Side-chain swaps in a minibinder against phasin

The starting design is an 82-residue minibinder that lays two helices against a largely helical surface of its target, a phasin from Hyphomicrobiales.

Starting design: MSAPEALAEIKRRDEDLNRKFDELFRKYERYIRHLEAGAPPGDLARELADTLAYQGEVVNQALGEILSFLQRQVAQVRAELA

Target: MPKFEIPKVEVPEMVREFAENGVKQAKEGYDKMKAAAEQTTDLLENTYTAASKGATEFNMKALDALRANINASFDFTTAIFGTKTLAEAAEISTAHFRAQFEALSAQTKELSSLAQKIATETSEPIKAGASKSFKFSA

Structure prediction before any mutation:
Amino acid sequence: MPKFEIPKVEVPEMVREFAENGVKQAKEGYDKMKAAAEQTTDLLENTYTAASKGATEFNMKALDALRANINASFDFTTAIFGTKTLAEAAEISTAHFRAQFEALSAQTKELSSLAQKIATETSEPIKAGASKSFKFSA
Amino acid sequence: MSAPEALAEIKRRDEDLNRKFDELFRKYERYIRHLEAGAPPGDLARELADTLAYQGEVVNQALGEILSFLQRQVAQVRAELA
């Protein structure tokens, strides 16, 4: 068997340096993965909170519109029961349906405006996260 | 049923439904406060599920009232055409 020997001091030193560099590279890789995971988690948390709040506010506004429409229907029914002539019933019906058309138009506008606000507020966490990523890579 | 009795029943149903809407809105307002305060996700999910179940009950009752109103109007029109 050939007796080619690397000096014992050099061999242990090379092994230690290789192991230390491997540990350093593993830590750097771990640190990079941890940073990426934290950025993703922050984005998901901010998007979830904004979306959950927005969906709830939109639902409450839609429910408020439903309540208003039902109350108007009860008021109309009560008014019809109070009429004594067909002419009175016709006047009350005409006024009711005109008011309901105006209410529907206003409700549609309010829900559309709220939907636009929610879309903006939900997209801000995504844009901020994307901007941070672009700035860091630049 | 007499007209006064019918009107009283309509008002009672309207008041009952409005009380349920008030409670539903209070439940959602509490949910939003807990969400903004950073409550644990499991607690938020349970609170939202409970609130959505209550909303289903309130909305079903509200739709039932609308259907009853529409059926009454159809019956009245039919009576006038006869």

Binder helix 1 makes most of the contacts, running from target Phe81 past Phe74, Ile70 and Leu63 to Ser52, while helix 2 lies alongside it. All structures and binding outcomes here are predictions, with no measured affinity behind them. Each mutant is made from, and compared with, the running best, initially the starting design. Swaps are always in the binder.

1. p.Asp14Arg is computed to be favorable and is carried forward. Binder Asp14, in helix 1, rests against target Phe74. Arginine keeps that contact and adds a salt bridge to target Asp75, so the gain probably comes from replacing a negative charge with a longer, positive side chain near an acidic residue. Binder Leu17 meanwhile leaves target Ile70.

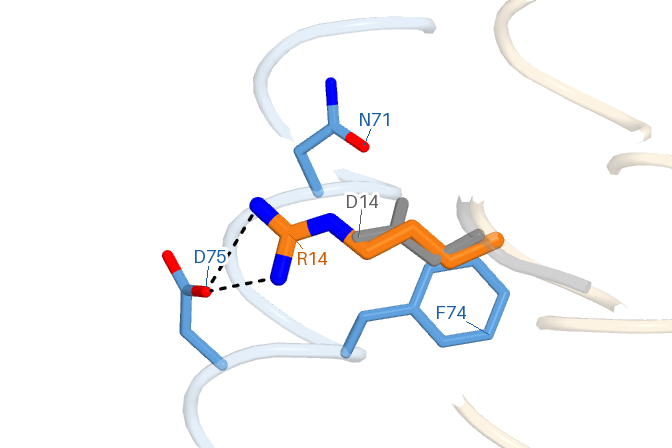
The p.Asp14Arg swap, with the old side chain in gray, the new one in orange, and target Asn71, Phe74 and Asp75 in blue. The close-ups each come from a single predicted structure, whose polar contacts are dashed; the discussion ignores those that don't recur across predictions.

2. p.Tyr28Gln is computed to be strongly unfavorable. In helix 1, binder Tyr28 lies against target Thr56, Met60 and Leu63 and hydrogen-bonds to target Asn59. The mutant cannot be placed reliably, so its contacts are unknown. Glutamine can form hydrogen bonds too, but presumably cannot replace the broad packing surface of the ring.

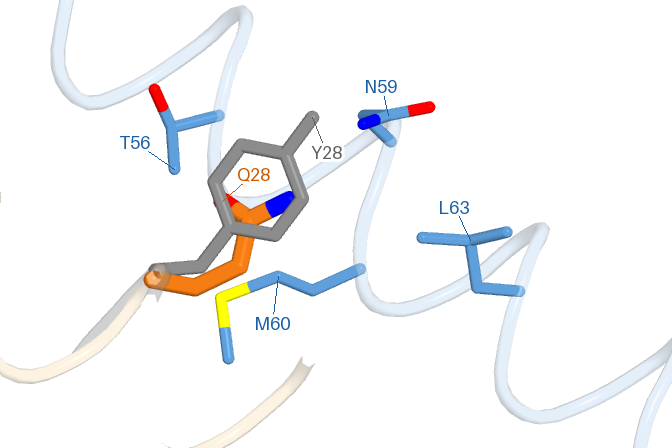
The p.Tyr28Gln mutant laid onto the earlier pose, with target Thr56, Asn59, Met60 and Leu63.

3. For p.Leu24Tyr, the computed result is strongly unfavorable. Binder Leu24, a turn from Tyr28, meets target Leu63, whereas the mutant yields no trustworthy arrangement of the complex. A bulky ring with a polar tip may not fit where leucine packs against leucine.

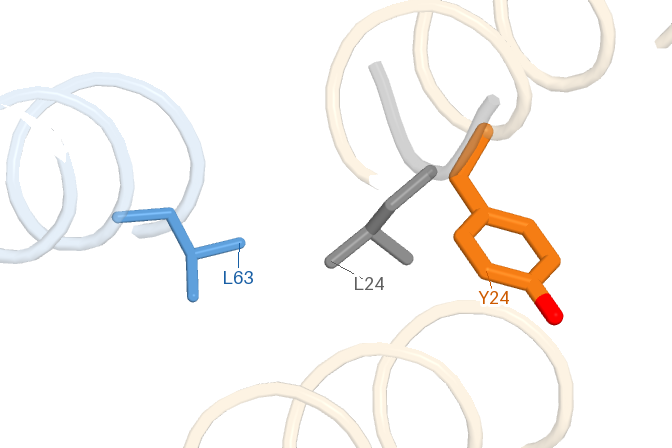
The p.Leu24Tyr mutant laid onto the earlier pose, with target Leu63.

4. p.Ala3Pro is computed to be neutral and is not kept. Binder Ala3 only grazes target Phe81, and proline makes no lasting contact. There is little to lose here, and proline is generally tolerated at the beginning of a helix.

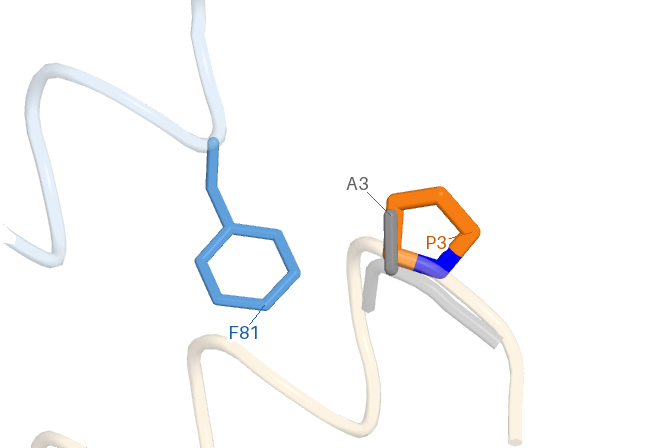
The p.Ala3Pro swap, shown with target Phe81.

5. With p.Glu65Gln, the prediction is essentially unchanged, and the running best stays. Binder Glu65, in helix 2, leans on target Phe74, which glutamine merely brushes. Neither the negative charge nor this particular contact seems to matter much.

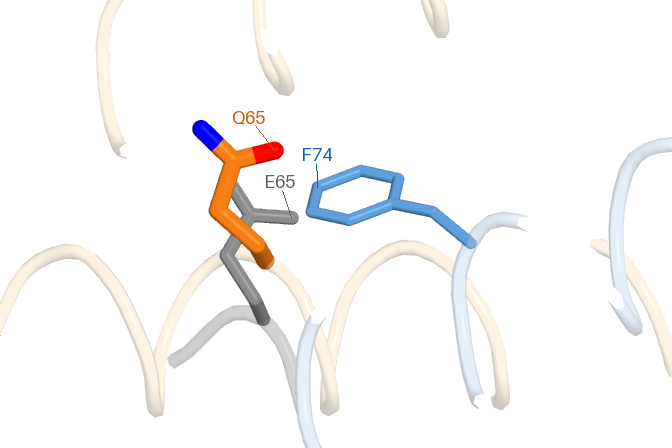
Target Phe74 and the p.Glu65Gln swap.

6. p.Leu7Arg is computed to be unfavorable. Early in helix 1, binder Leu7 sits against target Thr78 and Phe81, while arginine only skims target Phe81 and Gly82. The likely cost is lost hydrophobic packing, with no salt bridge gained in return for the charge.

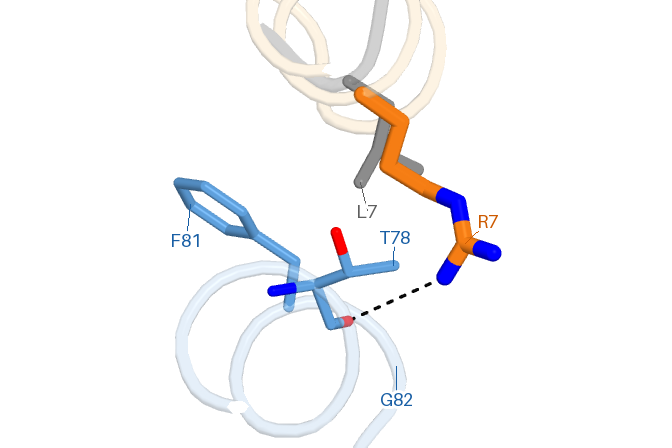
The p.Leu7Arg swap with target Thr78, Phe81 and Gly82.

7. The computed effect of p.Asn18Ser is unfavorable. From the middle of helix 1, binder Asn18 hydrogen-bonds to target Arg67 and Asn71. Serine holds no stable contact, probably because it is too short to reach them. New contacts elsewhere, binder Phe25 with target Arg67 and binder Tyr31 with target Ser52, do not make up the difference.

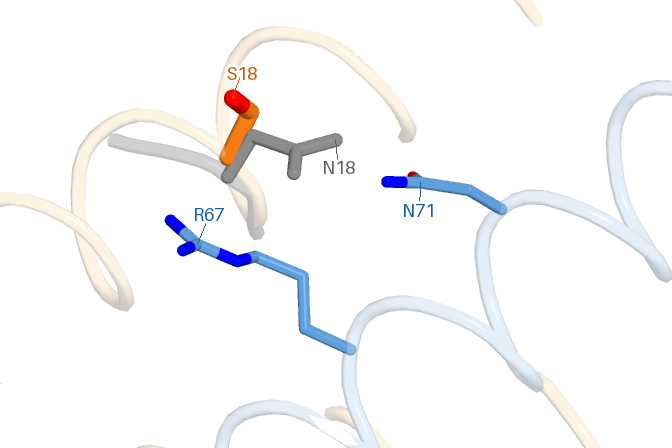
The p.Asn18Ser swap with target Arg67 and Asn71.

8. p.Arg14Met is computed to be unfavorable, so Arg14 stays. Methionine touches target Ile70 as well as Phe74 but cannot form the salt bridge to target Asp75. The binder shifts, and its Ala6 and Ile10 come away from target Phe81. Together with the first mutant, this suggests that the position rewards positive charge more than a long, nonpolar chain.

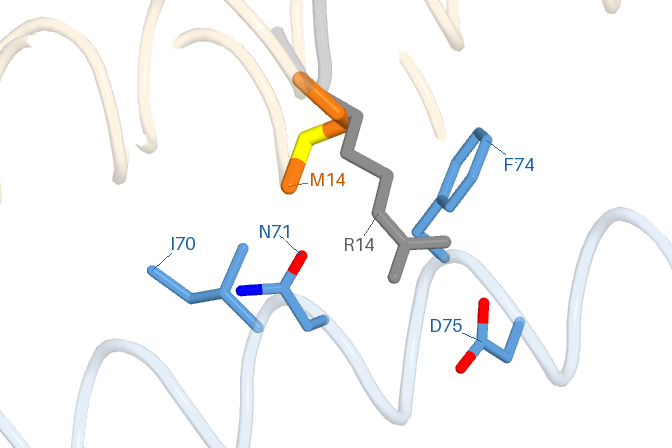
The p.Arg14Met swap with target Ile70, Asn71, Phe74 and Asp75.

9. p.Glu65Val comes out neutral in the computation and is not adopted. Valine lies against target Phe74 as glutamate does. Binder Leu17 and Phe69 also reach that ring, with Phe69 giving up target Phe76. Acidic, amide and branched nonpolar side chains all fare alike here, which points to a tolerant position.

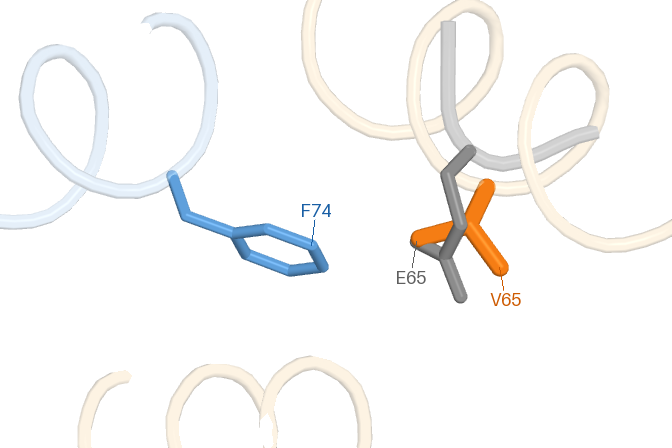
The p.Glu65Val swap and target Phe74, with the old binder laid onto the new pose.

10. p.Arg13Trp is computed to be unfavorable. At this helix 1 position, old and new side chains alike make only glancing contact with target Phe74, so the local contacts do not explain the result. Changes along helix 2 may contribute: binder Ala62, Glu65 and Phe69 lose target Ile70, Phe74 and Phe76, respectively, although binder Phe69 gains target Phe81.

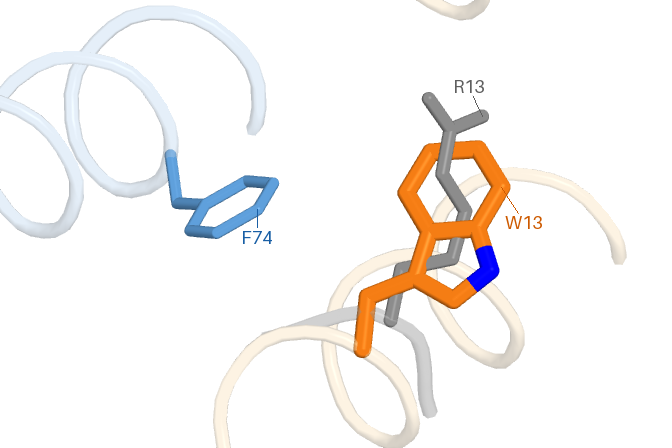
The p.Arg13Trp swap, shown with target Phe74.

11. p.Arg78Leu is computed to be strongly favorable and joins Arg14 in the running best. Near the end of helix 2, binder Arg78 has no consistent partner, and leucine only lightly touches target Leu86 and Ala89. The pose changes, however: binder Leu17 and Leu63 meet target Ile70, and binder Arg14 hydrogen-bonds to target Asn71, while binder Gln55, Ala62 and Glu65 lose contacts. Leucine's own contacts seem too light to explain so large a gain. Removing a charge from this face may let helix 2 settle differently against the target.

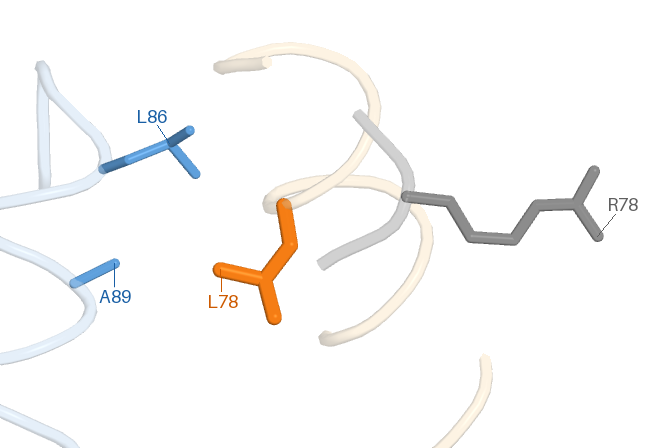
The p.Arg78Leu swap and target Leu86 and Ala89, with the old binder laid onto the new pose.

12. For p.Arg13Tyr, the computed outcome is favorable, and the mutant becomes the running best. In the shifted pose, binder Arg13 already presses on target Phe74, and tyrosine does the same. Binder Gln55 regains its hydrogen bond to target Asn59, while binder Arg14 loses its bond to target Asn71. An uncharged neighbor may suit the target ring better. The earlier tryptophan could be too bulky, although it is also tested in a different pose.

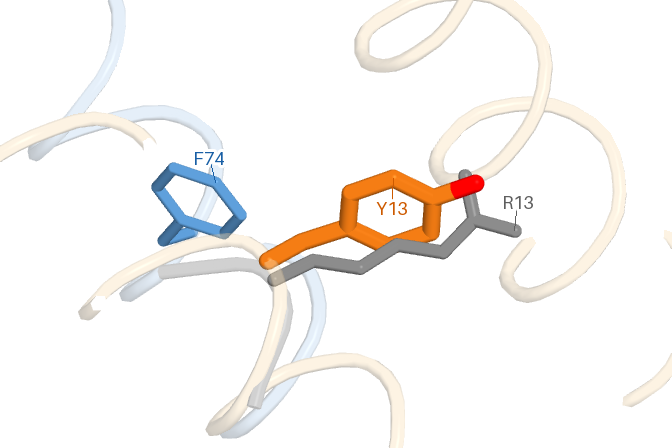
The p.Arg13Tyr swap and target Phe74, with the old binder laid onto the new pose.

13. p.Tyr13Val is computed to make no appreciable difference, so Tyr13 remains. Valine preserves the contact with target Phe74. An aromatic ring is therefore apparently unnecessary, and a modest hydrophobic surface seems enough in this pose.

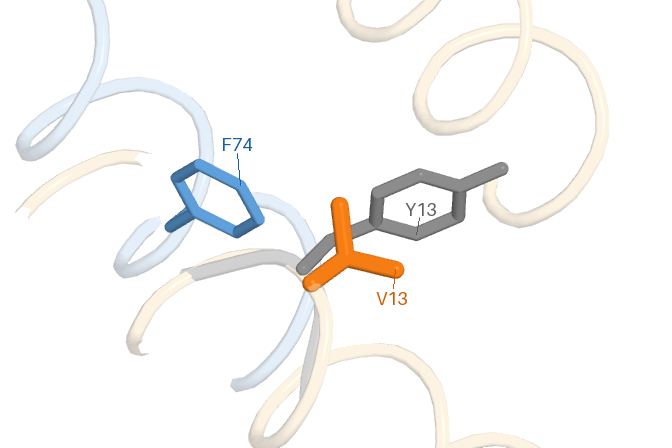
Target Phe74 and the p.Tyr13Val swap.

14. p.Tyr28Met is computed to be strongly unfavorable. Methionine still lies against target Thr56, Met60 and Leu63, but it touches target Asn59 without a hydrogen bond. Binder Gln55 also loses its bond to that asparagine and its contact with target Leu63, and binder Val59 leaves target Leu66. Since neither polar glutamine nor nonpolar methionine can stand in, the site probably needs tyrosine's combination of rigid ring and hydroxyl.

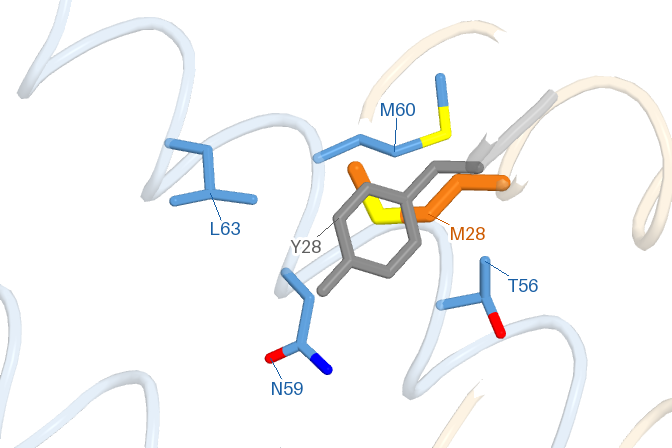
The p.Tyr28Met swap with target Thr56, Asn59, Met60 and Leu63.

15. The reversion p.Leu78Arg is computed to be strongly unfavorable, and leucine is retained. In the running best, binder Leu78 now rests on target Val11. Arginine finds no regular partner, binder Leu70 separates from target Ser73 and Phe74, and binder Ala3 leaves target Phe81. The preference for leucine thus holds with either arginine or tyrosine at binder position 13, supporting the idea that this end of helix 2 should be nonpolar.

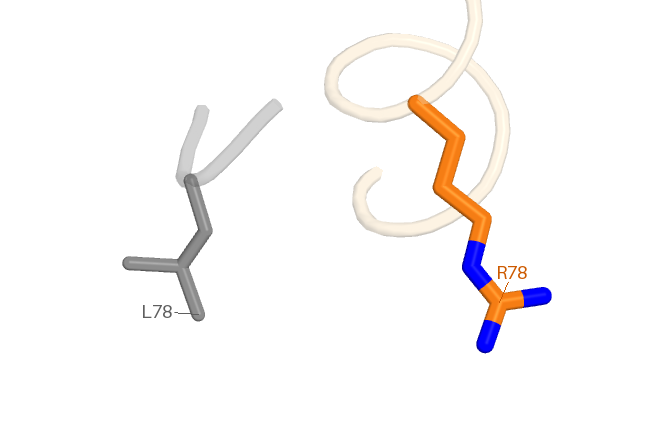
The p.Leu78Arg swap, with the old binder laid onto the new pose and no target residue near enough to draw.

16. With p.Gln73Ile, the computed change is unfavorable, and Gln73 stays. This helix 2 glutamine lies against target Phe81. Isoleucine keeps that contact and adds target Thr77, but binder Leu7 loses target Thr78 and binder Ile10 loses target Phe81. The branched side chain may gain its local packing at the expense of helix 1.

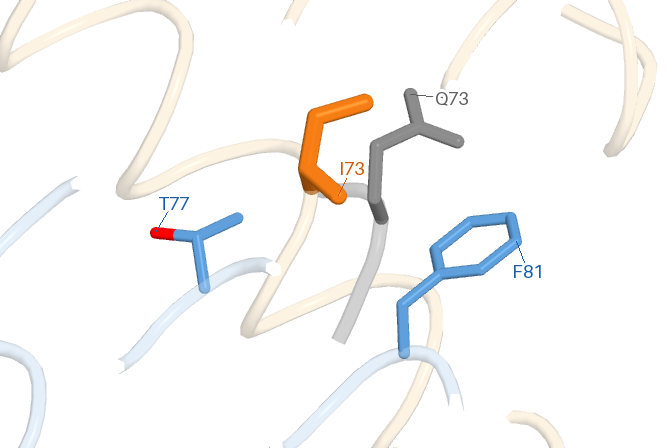
The p.Gln73Ile swap with target Thr77 and Phe81.

The best design overall is mutant 12, p.Arg13Tyr/p.Asp14Arg/p.Arg78Leu. It is computed to be far more favorable than the start, and its interface is predicted with confidence.

Final design: MSAPEALAEIKRYREDLNRKFDELFRKYERYIRHLEAGAPPGDLARELADTLAYQGEVVNQALGEILSFLQRQVAQVLAELA

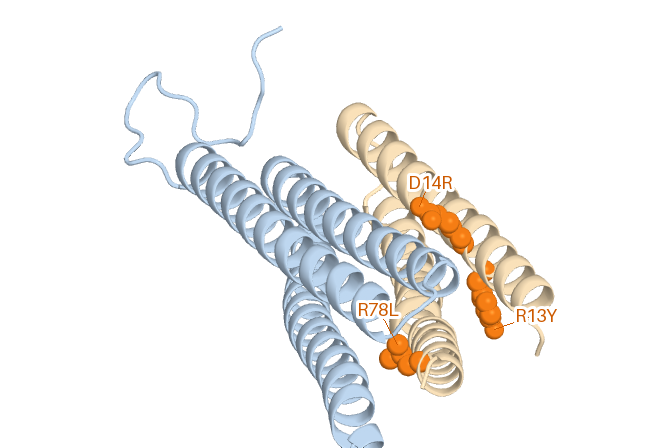
The whole final complex, with the target in pale blue, the binder in pale orange, and the side chains that differ from the start as orange spheres.

Against this target, the predictions favor a hydrophobic stripe along binder helix 1, punctuated by well-matched polar groups. Binder position 28 calls for tyrosine, which both packs and hydrogen-bonds to target Asn59. Leucine suits binder positions 7 and 24, facing target Phe81 and Leu63, respectively. Binder position 14 favors arginine opposite target Asp75, and position 18 favors asparagine, whose amide reaches target Arg67 and Asn71. Beside target Phe74, binder position 13 takes tyrosine or valine about equally well.

On helix 2, the largest predicted gain comes from leucine at position 78. In the final model it belongs to a nonpolar face with binder Leu70, Val74, Val77 and Leu81, which meets target residues including Val11, Val15, Phe74, Ile80 and Leu86. Binder positions 3 and 65 tolerate the swaps tried, without benefit. The predictions argue against arginine at binder positions 7 and 78, tyrosine's bulk at 24, a shorter side chain at 18, loss of the charge at 14, and glutamine or methionine at 28. Nor is added hydrophobicity enough in itself: tryptophan at 13 and isoleucine at 73 are each computed to be unfavorable, and each comes with lost packing on the binder's other helix.